# Side-chain recognition between a minibinder and FliW

The target was the flagellar assembly factor FliW from Anaerotruncus, and its partner was a helical minibinder of 64 residues.

Target sequence: MLKILTRDFGEVEISEDDVITFTEPIFGFKDYSRFAVLTEESIGPDFAWLQSVEDASVCFILVNPSTVVGQYNPVLPKRVAELIETDEPMFWLVAVLRDTLEKSTVNLKSPIVINPVSKSAAQVILEDDLPIRYPLMGSKGGL

Starting binder sequence: GPMTIMEKINKFVKDAEEKGSANWSEIQDLELLLIIFLYKNGPATDEQTDALNNAVKIALKLLN

In silico complex, binder last:
């Protein structure tokens, strides 16, 4: 078990087997390769915190693509497909939270891709023509 | 004319240092700048990559 300091939940205990290792770093975050994916029951499974185990201030908000778009089946670039080595990758969108949800966006162009068995991950730039700043409130703002 | 990616990175650092602060969404906007560049222009140079990583490190130290 690892005790990590998190941005939003204080000290949290995680299994070493649950640590996500980035083989392709999040752009701009070259020196941060080890993360935990944290969830909160009251928020539900469609949002997660990608929390660096190396620096508590480094934490990305992840969104399940199904929350925002009906279909999200991008073609992985060859190099990333080879690195991740799974037929069933998990896709997460990175959110940029602004002062209101209406101003907040997700990045459909550069998702986080995770092999849920090996716990290897990458941020990729997809070849598909997808928006980098897509409204978090998507086709059904606020429900 | 439009600013180059290096000019935008340098302006971000200058503004953050002058303000003495940065917030997380501003750091993410800097990351998105690189993603846009890579998509349109292909691989970044070592200088561009190093400048972005350095700008992120500076901003993290100024994070509110």
């Amino acid at each position: 078990m690892l005790k990590i300091l998190t941005r939003d939940f204080g000290e949290v205990e995680i299994s070493e087997d649950d640590v996500i290792t980035f083989t392709e770093p999040i752009f701009g975050f070259k020196d941060y390769s080890r993360f935990a994916v944290l969830t909160e029951e009251s928020i539900g499974p469609d949002f997660a915190w990608l929390q660096s185990v190396e620096d508590a201030s480094v934490c990305f908000i992840l969104v399940n693509p199904s929350t925002v778009v009906g279909q999200y089946n991008p073609v992985l670039p060859k190099r990333v497909a080879e690195l991740i080595e799974t037929d069933e990758p998990m896709f997460w969108l990175v959110a940029v939270l602004r002062d209101t949800l209406e101003k907040s966006t997700v990045n459909l162009k550069s998702p986080i891709v995770i092999n849920p068995v090996s716990k290897s991950a990458a941020q990729v730039i997809l070849e598909d023509d997808l928006p980098i700043r897509y409204p978090l409130m998507g086709s059904k703002g606020g429900l | 004319g439009p600013m180059t990616i290096m000019e935008k990175i340098n302006k971000f650092v200058k503004d953050a240092e002058e303000k003495g602060s940065a917030n997380w969404s501003e750091i993410q906007d800097l990351e998105l700048l690189l993603i846009i560049f890579l998509y349109k222009n292909g691989p970044a140079t070592d200088e561009q990559t190093d400048a972005l990583n350095n700008a992120v490190k500076i901003a993290l130290k100024l994070l509110n």

The site on FliW was built from strands and the loops around them. One loop presented Phe27, Gly28 and Phe29, followed by the charged Lys30 and Asp31. The strands contributed Val58, Cys59, Phe60, Ala95, Val96 and Gln123, while other loops supplied Ile125, Ile132 and two positive charges, Arg98 and Arg133. The binder met this surface with its second and third helices.

Each design carried one mutation in the binder and was compared with the current lead, the best design up to that point. All structures and effects on binding described here came from computation rather than measurement.

## K57Y

The K57Y variant was predicted to bind FliW far less avidly than the starting design. Lys57, in the binder's third helix, had formed a salt bridge with the target's Asp31. With tyrosine there, the binder could not be placed reliably on the target. A neutral ring cannot replace a positive charge, so the loss of the ion pair was a likely cause.

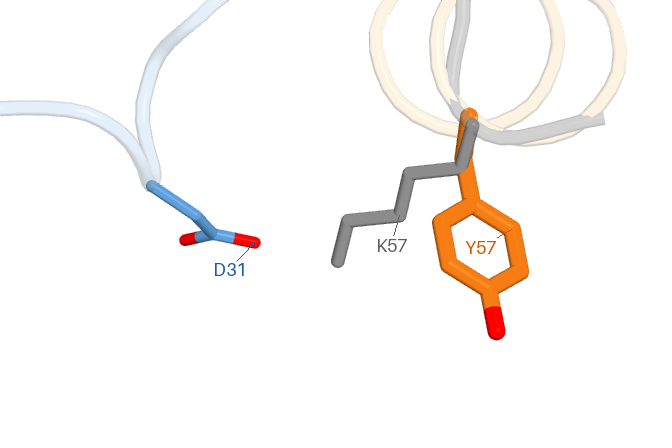
K57Y laid onto the earlier pose beside FliW Asp31, with the old side chain in gray, the new one in orange and the target in blue. Dashes in these pictures mark polar contacts in a single prediction; the discussion ignores those that don't recur across predictions.

## W24N

Placed in the starting design, W24N appeared highly unfavorable to predicted binding. Trp24, in the second helix, had rested against the target's Phe29, Val58, Cys59 and Phe60 and made a hydrogen bond to the Cys59 backbone. The variant gave no dependable model of the complex. Asparagine can donate a hydrogen bond, but it presumably lacked the reach and broad surface that the indole ring brought to this hydrophobic patch.

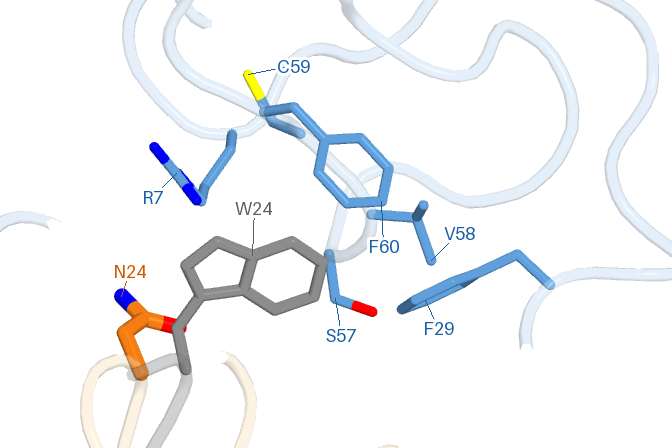
W24N superposed on the earlier pose, with FliW Phe29, Val58, Cys59 and Phe60.

## S25Y

For S25Y, the prediction was essentially no change in binding. Ser25, in the second helix, had only grazed the target's Val96, Leu97 and Arg98, whereas tyrosine lay against Arg98. Aromatic rings often pair well with arginine, but this contact brought no evident benefit, and serine was retained.

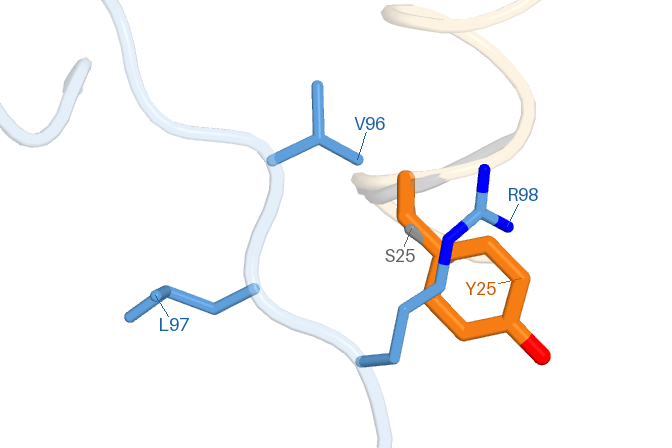
S25Y beside FliW Val96, Leu97 and Arg98.

## L52Y

Computed binding by the L52Y variant trailed that of the starting design. Leu52, in the third helix, had touched both Phe27 and Gly28 of the target, and tyrosine kept only Gly28. The binder's neighboring Asn53 also lost its contact with Gly28 and its hydrogen bond to the backbone of the target's Lys30. The larger ring may have disturbed the fit of the helix against this loop.

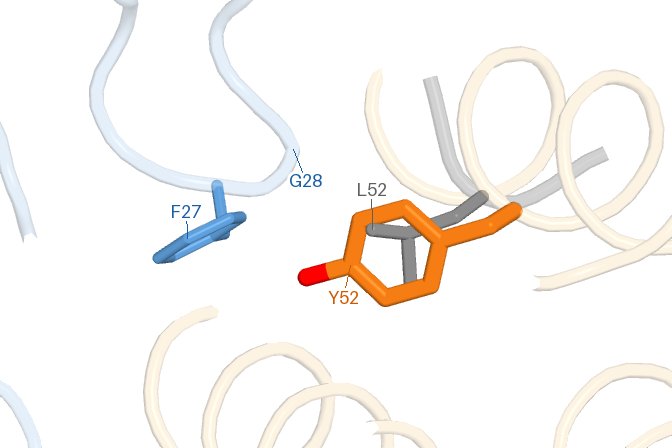
L52Y beside FliW Phe27 and Gly28.

## I27L

The predicted effect of I27L, judged against the starting design, was a reduction in binding. The binder's Ile27, in the second helix, had packed against the target's Phe29, and with leucine the binding mode became uncertain. The two side chains are isomers, which suggested that the position of the branch mattered here as well as hydrophobicity.

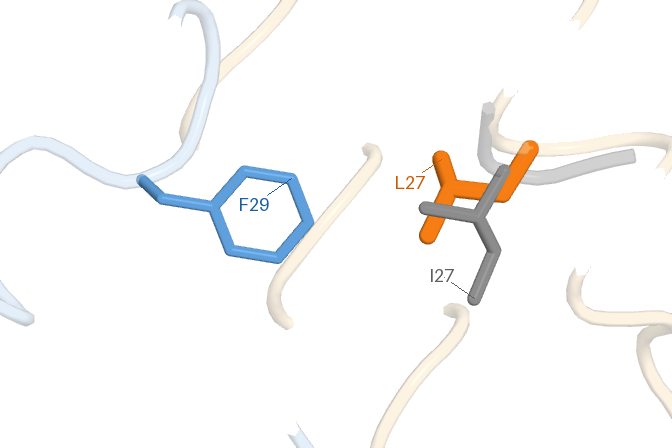
I27L beside FliW Phe29.

## G42K

The G42K variant was expected to bind much more weakly than the starting design. Gly42 lay in a binder loop and had no persistent contact with FliW, so lost contacts could not explain why the variant lacked a reliable bound structure. Glycine permits backbone angles that are costly for other residues, and the loop may have needed that freedom to position the helices.

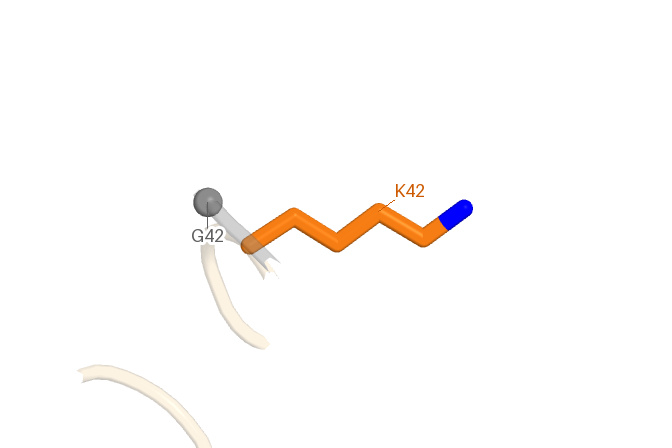
G42K, with no target residue near enough to be drawn.

## I36L

Introduced into the starting design, I36L seemed favorable to modelled binding. At this position in the second helix, both isoleucine and leucine leaned on the target's Ile132. The difference appeared one turn away, where the binder's Leu32 gained a contact with the target's Asn107. Moving the branch may have let this part of the helix settle more closely. The I36L design became the current lead.

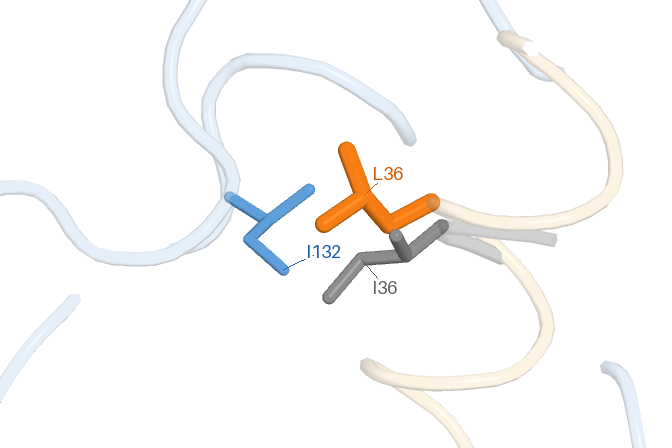
I36L beside FliW Ile132.

## E31D

For E31D, the prediction was a sharp fall in binding. In the current lead, Glu31 of the second helix lay against the target's Phe27 and formed a hydrogen bond with its backbone. Aspartate left the complex without a trustworthy arrangement. Because it keeps the charge but is one methylene shorter, the result pointed to a need for reach.

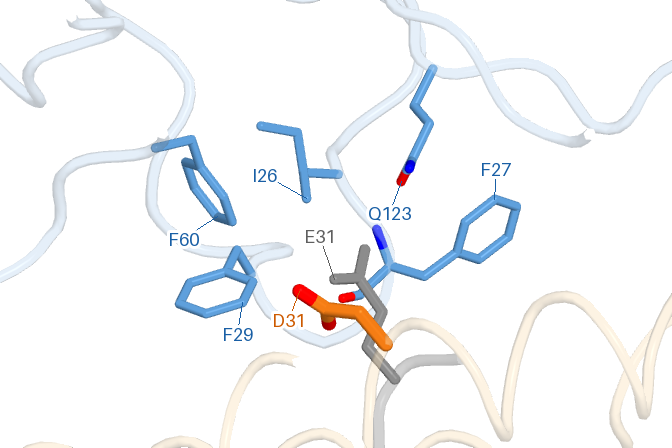
E31D laid onto the earlier pose, with FliW Ile26, Phe27, Phe29, Phe60 and Gln123.

## W24V

Predicted binding by the W24V variant fell far behind that of the current lead, and no convincing complex emerged. Valine is hydrophobic, but it was probably too small to span the target's Phe29, Val58, Cys59 and Phe60 as Trp24 had, and its side chain cannot bond to the Cys59 backbone. Together with W24N, this suggested that neither polarity nor hydrophobicity alone could stand in for the indole.

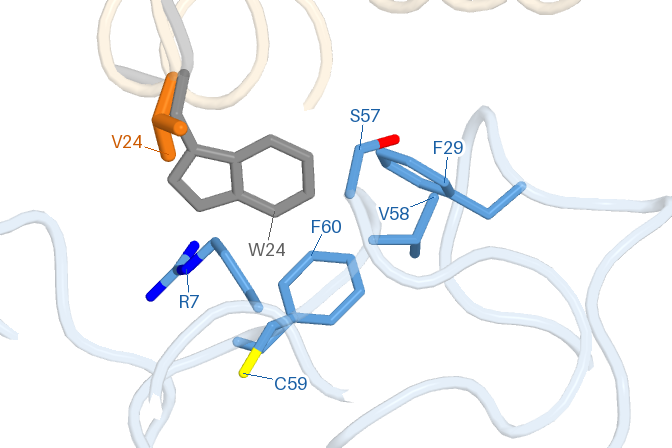
W24V superposed on the earlier pose, with FliW Phe29, Val58, Cys59 and Phe60.

## L32K

The computed effect of L32K, relative to the current lead, was a large loss of binding. Leu32, in the second helix, had nestled against the target's Asn107, Ile132 and Arg133. The lysine variant could not be positioned with confidence. A plausible reason was repulsion, since it brought a positive charge toward the target's Arg133 and nearby Arg98.

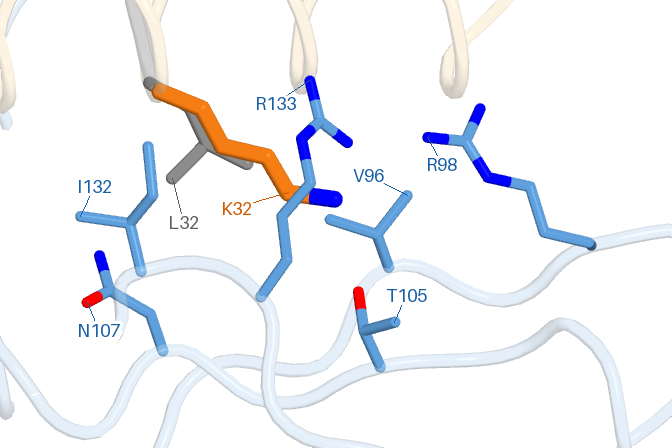
L32K laid onto the earlier pose, with FliW Arg98, Asn107, Ile132 and Arg133.

## Q28F

The Q28F variant was predicted to hold FliW far less tightly than the current lead. Gln28, in the second helix, had made a hydrogen bond to the backbone of the target's Ala95 while resting on Val96. Phenylalanine yielded no well-defined binding mode. Its ring offers nothing to a polar backbone group, and the missing bond probably contributed to the loss.

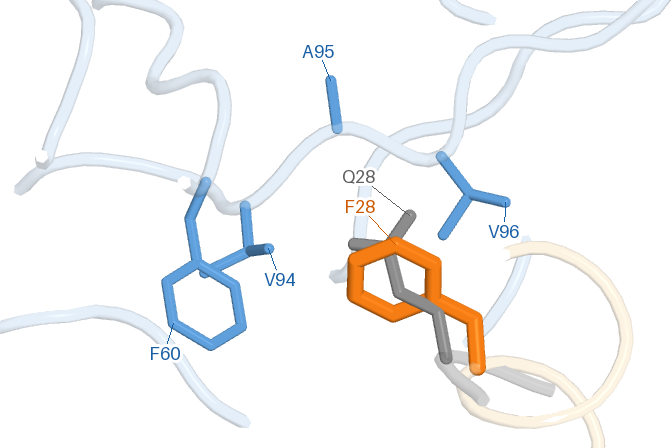
Q28F beside FliW Phe60, Val94, Ala95 and Val96.

## E31S

In the current lead, E31S appeared strongly detrimental to computed binding, and the binder's placement became unreliable. Serine can form hydrogen bonds, but it was probably too short to pack on the target's Phe27 or reach its backbone as Glu31 had. This agreed with the result for aspartate.

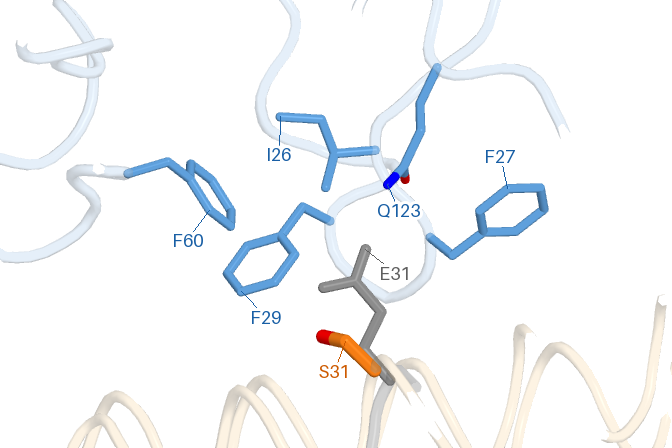
E31S superposed on the earlier pose, with FliW Ile26, Phe27, Phe29, Phe60 and Gln123.

## L32D

For L32D, the prediction was that binding would stay about the same. Aspartate gave up leucine's contact with the target's Asn107 but still touched Ile132, and it formed a salt bridge with Arg133. The binder's Ile35 also gained a contact with Ile132. These gains may have offset the lost packing, and the contrast with lysine suggested that the sign of the charge mattered. Leu32 was retained.

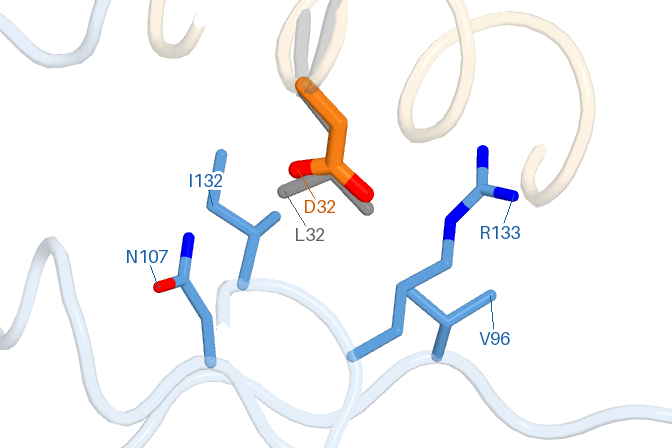
L32D beside FliW Val96, Asn107, Ile132 and Arg133.

## L63T

Modelled binding by the L63T variant fell short of that of the current lead. Leu63, near the binder's C terminus, had only brushed the target's Ser57, and threonine made no lasting contact. Elsewhere, the binder's Glu31 gained a hydrogen bond to the target's Gln123. These contacts did not account for the decline.

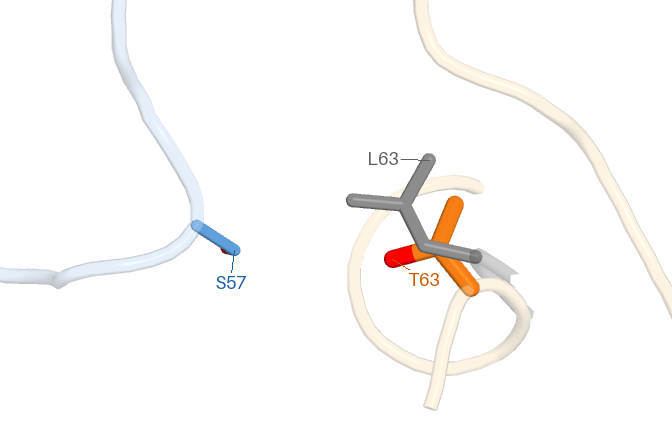
L63T beside FliW Ser57.

## L34Y

The predicted effect of L34Y, judged against the current lead, was a large improvement in binding. Leu34, in the second helix, had touched the target's Phe27 in the starting design but had no stable contact in the current lead. Tyrosine packed against Phe27, and the binder's Tyr39 gained a hydrogen bond to the backbone of the target's Glu127. The longer, aromatic side chain may have engaged the phenyl ring more fully. This design, carrying L34Y/I36L, became the current lead.

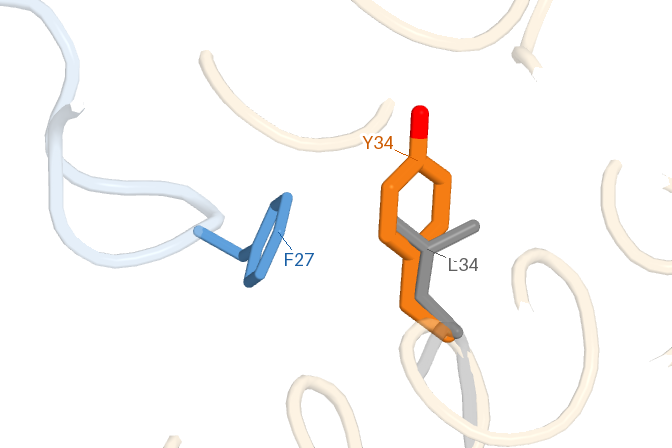
L34Y beside FliW Phe27.

## N53Y

The N53Y variant was expected to bind about as well as the current lead. Asn53, in the third helix, had contacted the target's Gly28 and Lys30 and formed hydrogen bonds with the backbone of Phe29 and Lys30. Tyrosine instead lay against Lys30 and Asp31 and made a hydrogen bond to Asp31. One set of interactions apparently replaced another of similar worth, and asparagine stayed.

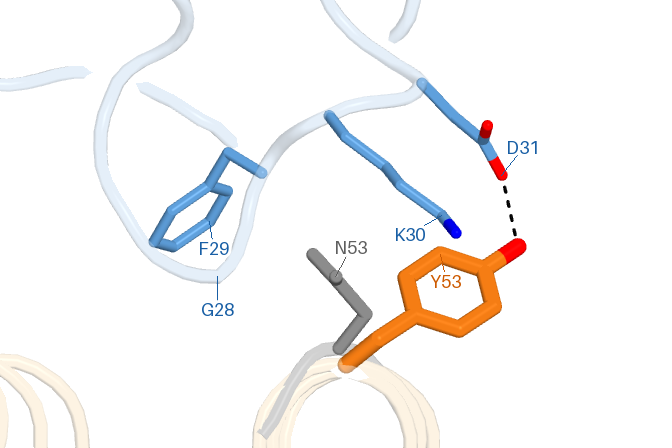
N53Y beside FliW Gly28, Phe29, Lys30 and Asp31.

## N54E

Placed in the current lead, N54E seemed inconsequential for predicted binding. Neither asparagine nor glutamate at this third-helix position kept in touch with FliW, so the added charge had no evident partner. The mutation was not carried forward.

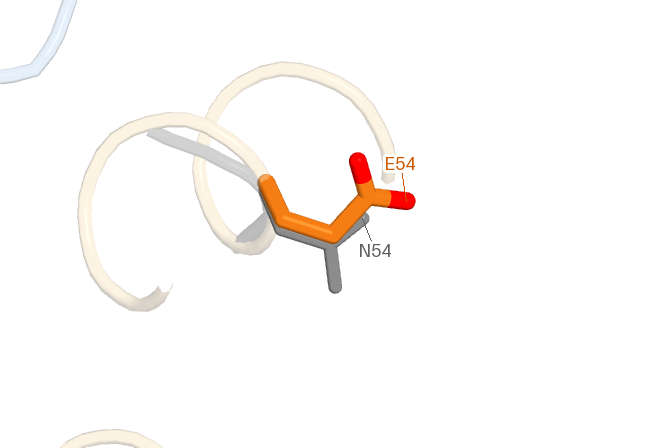
N54E, with no target residue close enough to be shown.

## Q28L

For Q28L, the prediction was a steep drop in binding, with no reliable structure for the complex. Leucine is close to glutamine in size and might have suited the target's Val96, but it could not reproduce the hydrogen bond from Gln28 to the Ala95 backbone. Two nonpolar replacements of different size had now fared alike, which implicated the loss of the amide more than added bulk.

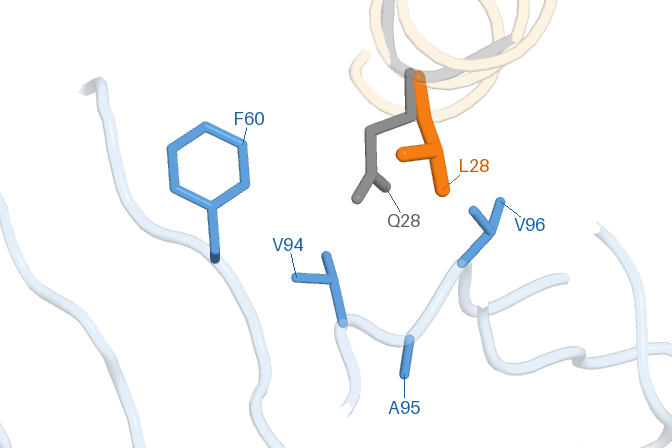
Q28L laid onto the earlier pose, with FliW Phe60, Val94, Ala95 and Val96.

## E31Q

Predicted binding by the E31Q variant surpassed that of the current lead. In that lead, Glu31 lay against the target's Phe27 and bonded to Gln123, but no longer to the Phe27 backbone. Glutamine kept the packing and made both hydrogen bonds, while the binder's Tyr39 gained a contact with the target's Asp128. Unlike aspartate or serine, glutamine preserves the length of glutamate, and its amide both donates and accepts hydrogen bonds, which probably let it satisfy two partners at once. The mutation was kept.

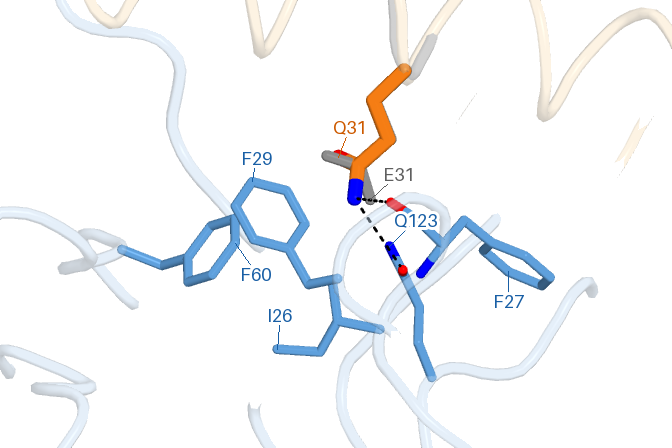
E31Q beside FliW Ile26, Phe27, Phe29, Phe60 and Gln123.

## E31Q/L34Y/I36L

The best design of the series combined E31Q/L34Y/I36L, all in the second helix. It was predicted to bind far better than the starting design, and its interface was modelled with confidence.

Final binder sequence: GPMTIMEKINKFVKDAEEKGSANWSEIQDLQLLYILFLYKNGPATDEQTDALNNAVKIALKLLN

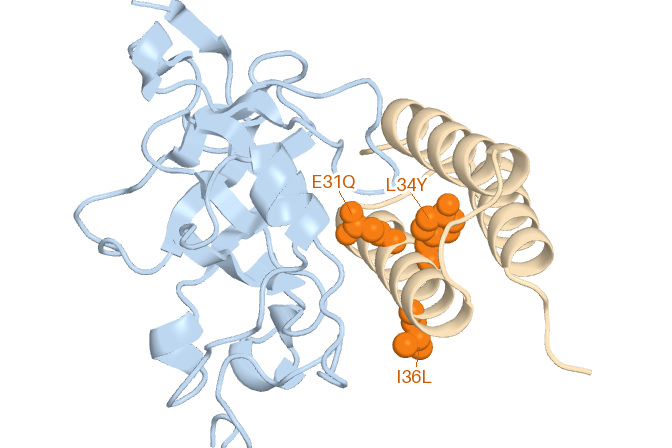
The whole final complex, with FliW in pale blue, the binder in pale orange and the E31Q/L34Y/I36L side chains as orange spheres.

## What FliW asked of a binder

The predictions favored a second helix that combined hydrophobic packing with hydrogen bonds to the target's backbone. In the binder, this meant tryptophan at position 24 for the patch around FliW Cys59, glutamine at 28 for Ala95, and glutamine at 31 for Phe27 and Gln123. Tyrosine was preferred at 34, where it joined the binder's Ile35, Leu38 and Leu52 around the target's Phe27. Branching also counted, with isoleucine preferred at binder position 27 and leucine at 36.

The favored charges complemented those of FliW: the binder's Asp29 paired with Arg98 and Arg133, and its Lys57 with Asp31. The binder tolerated tyrosine at 25 or 53, aspartate at 32 and glutamate at 54, though without predicted gain.

The predictions weighed most heavily against smaller side chains at binder positions 24 and 31, nonpolar ones at 28, lysine at 32 or in place of Gly42, and tyrosine in place of Lys57. Leucine at 27, tyrosine at 52 and threonine at 63 carried lesser but clear penalties.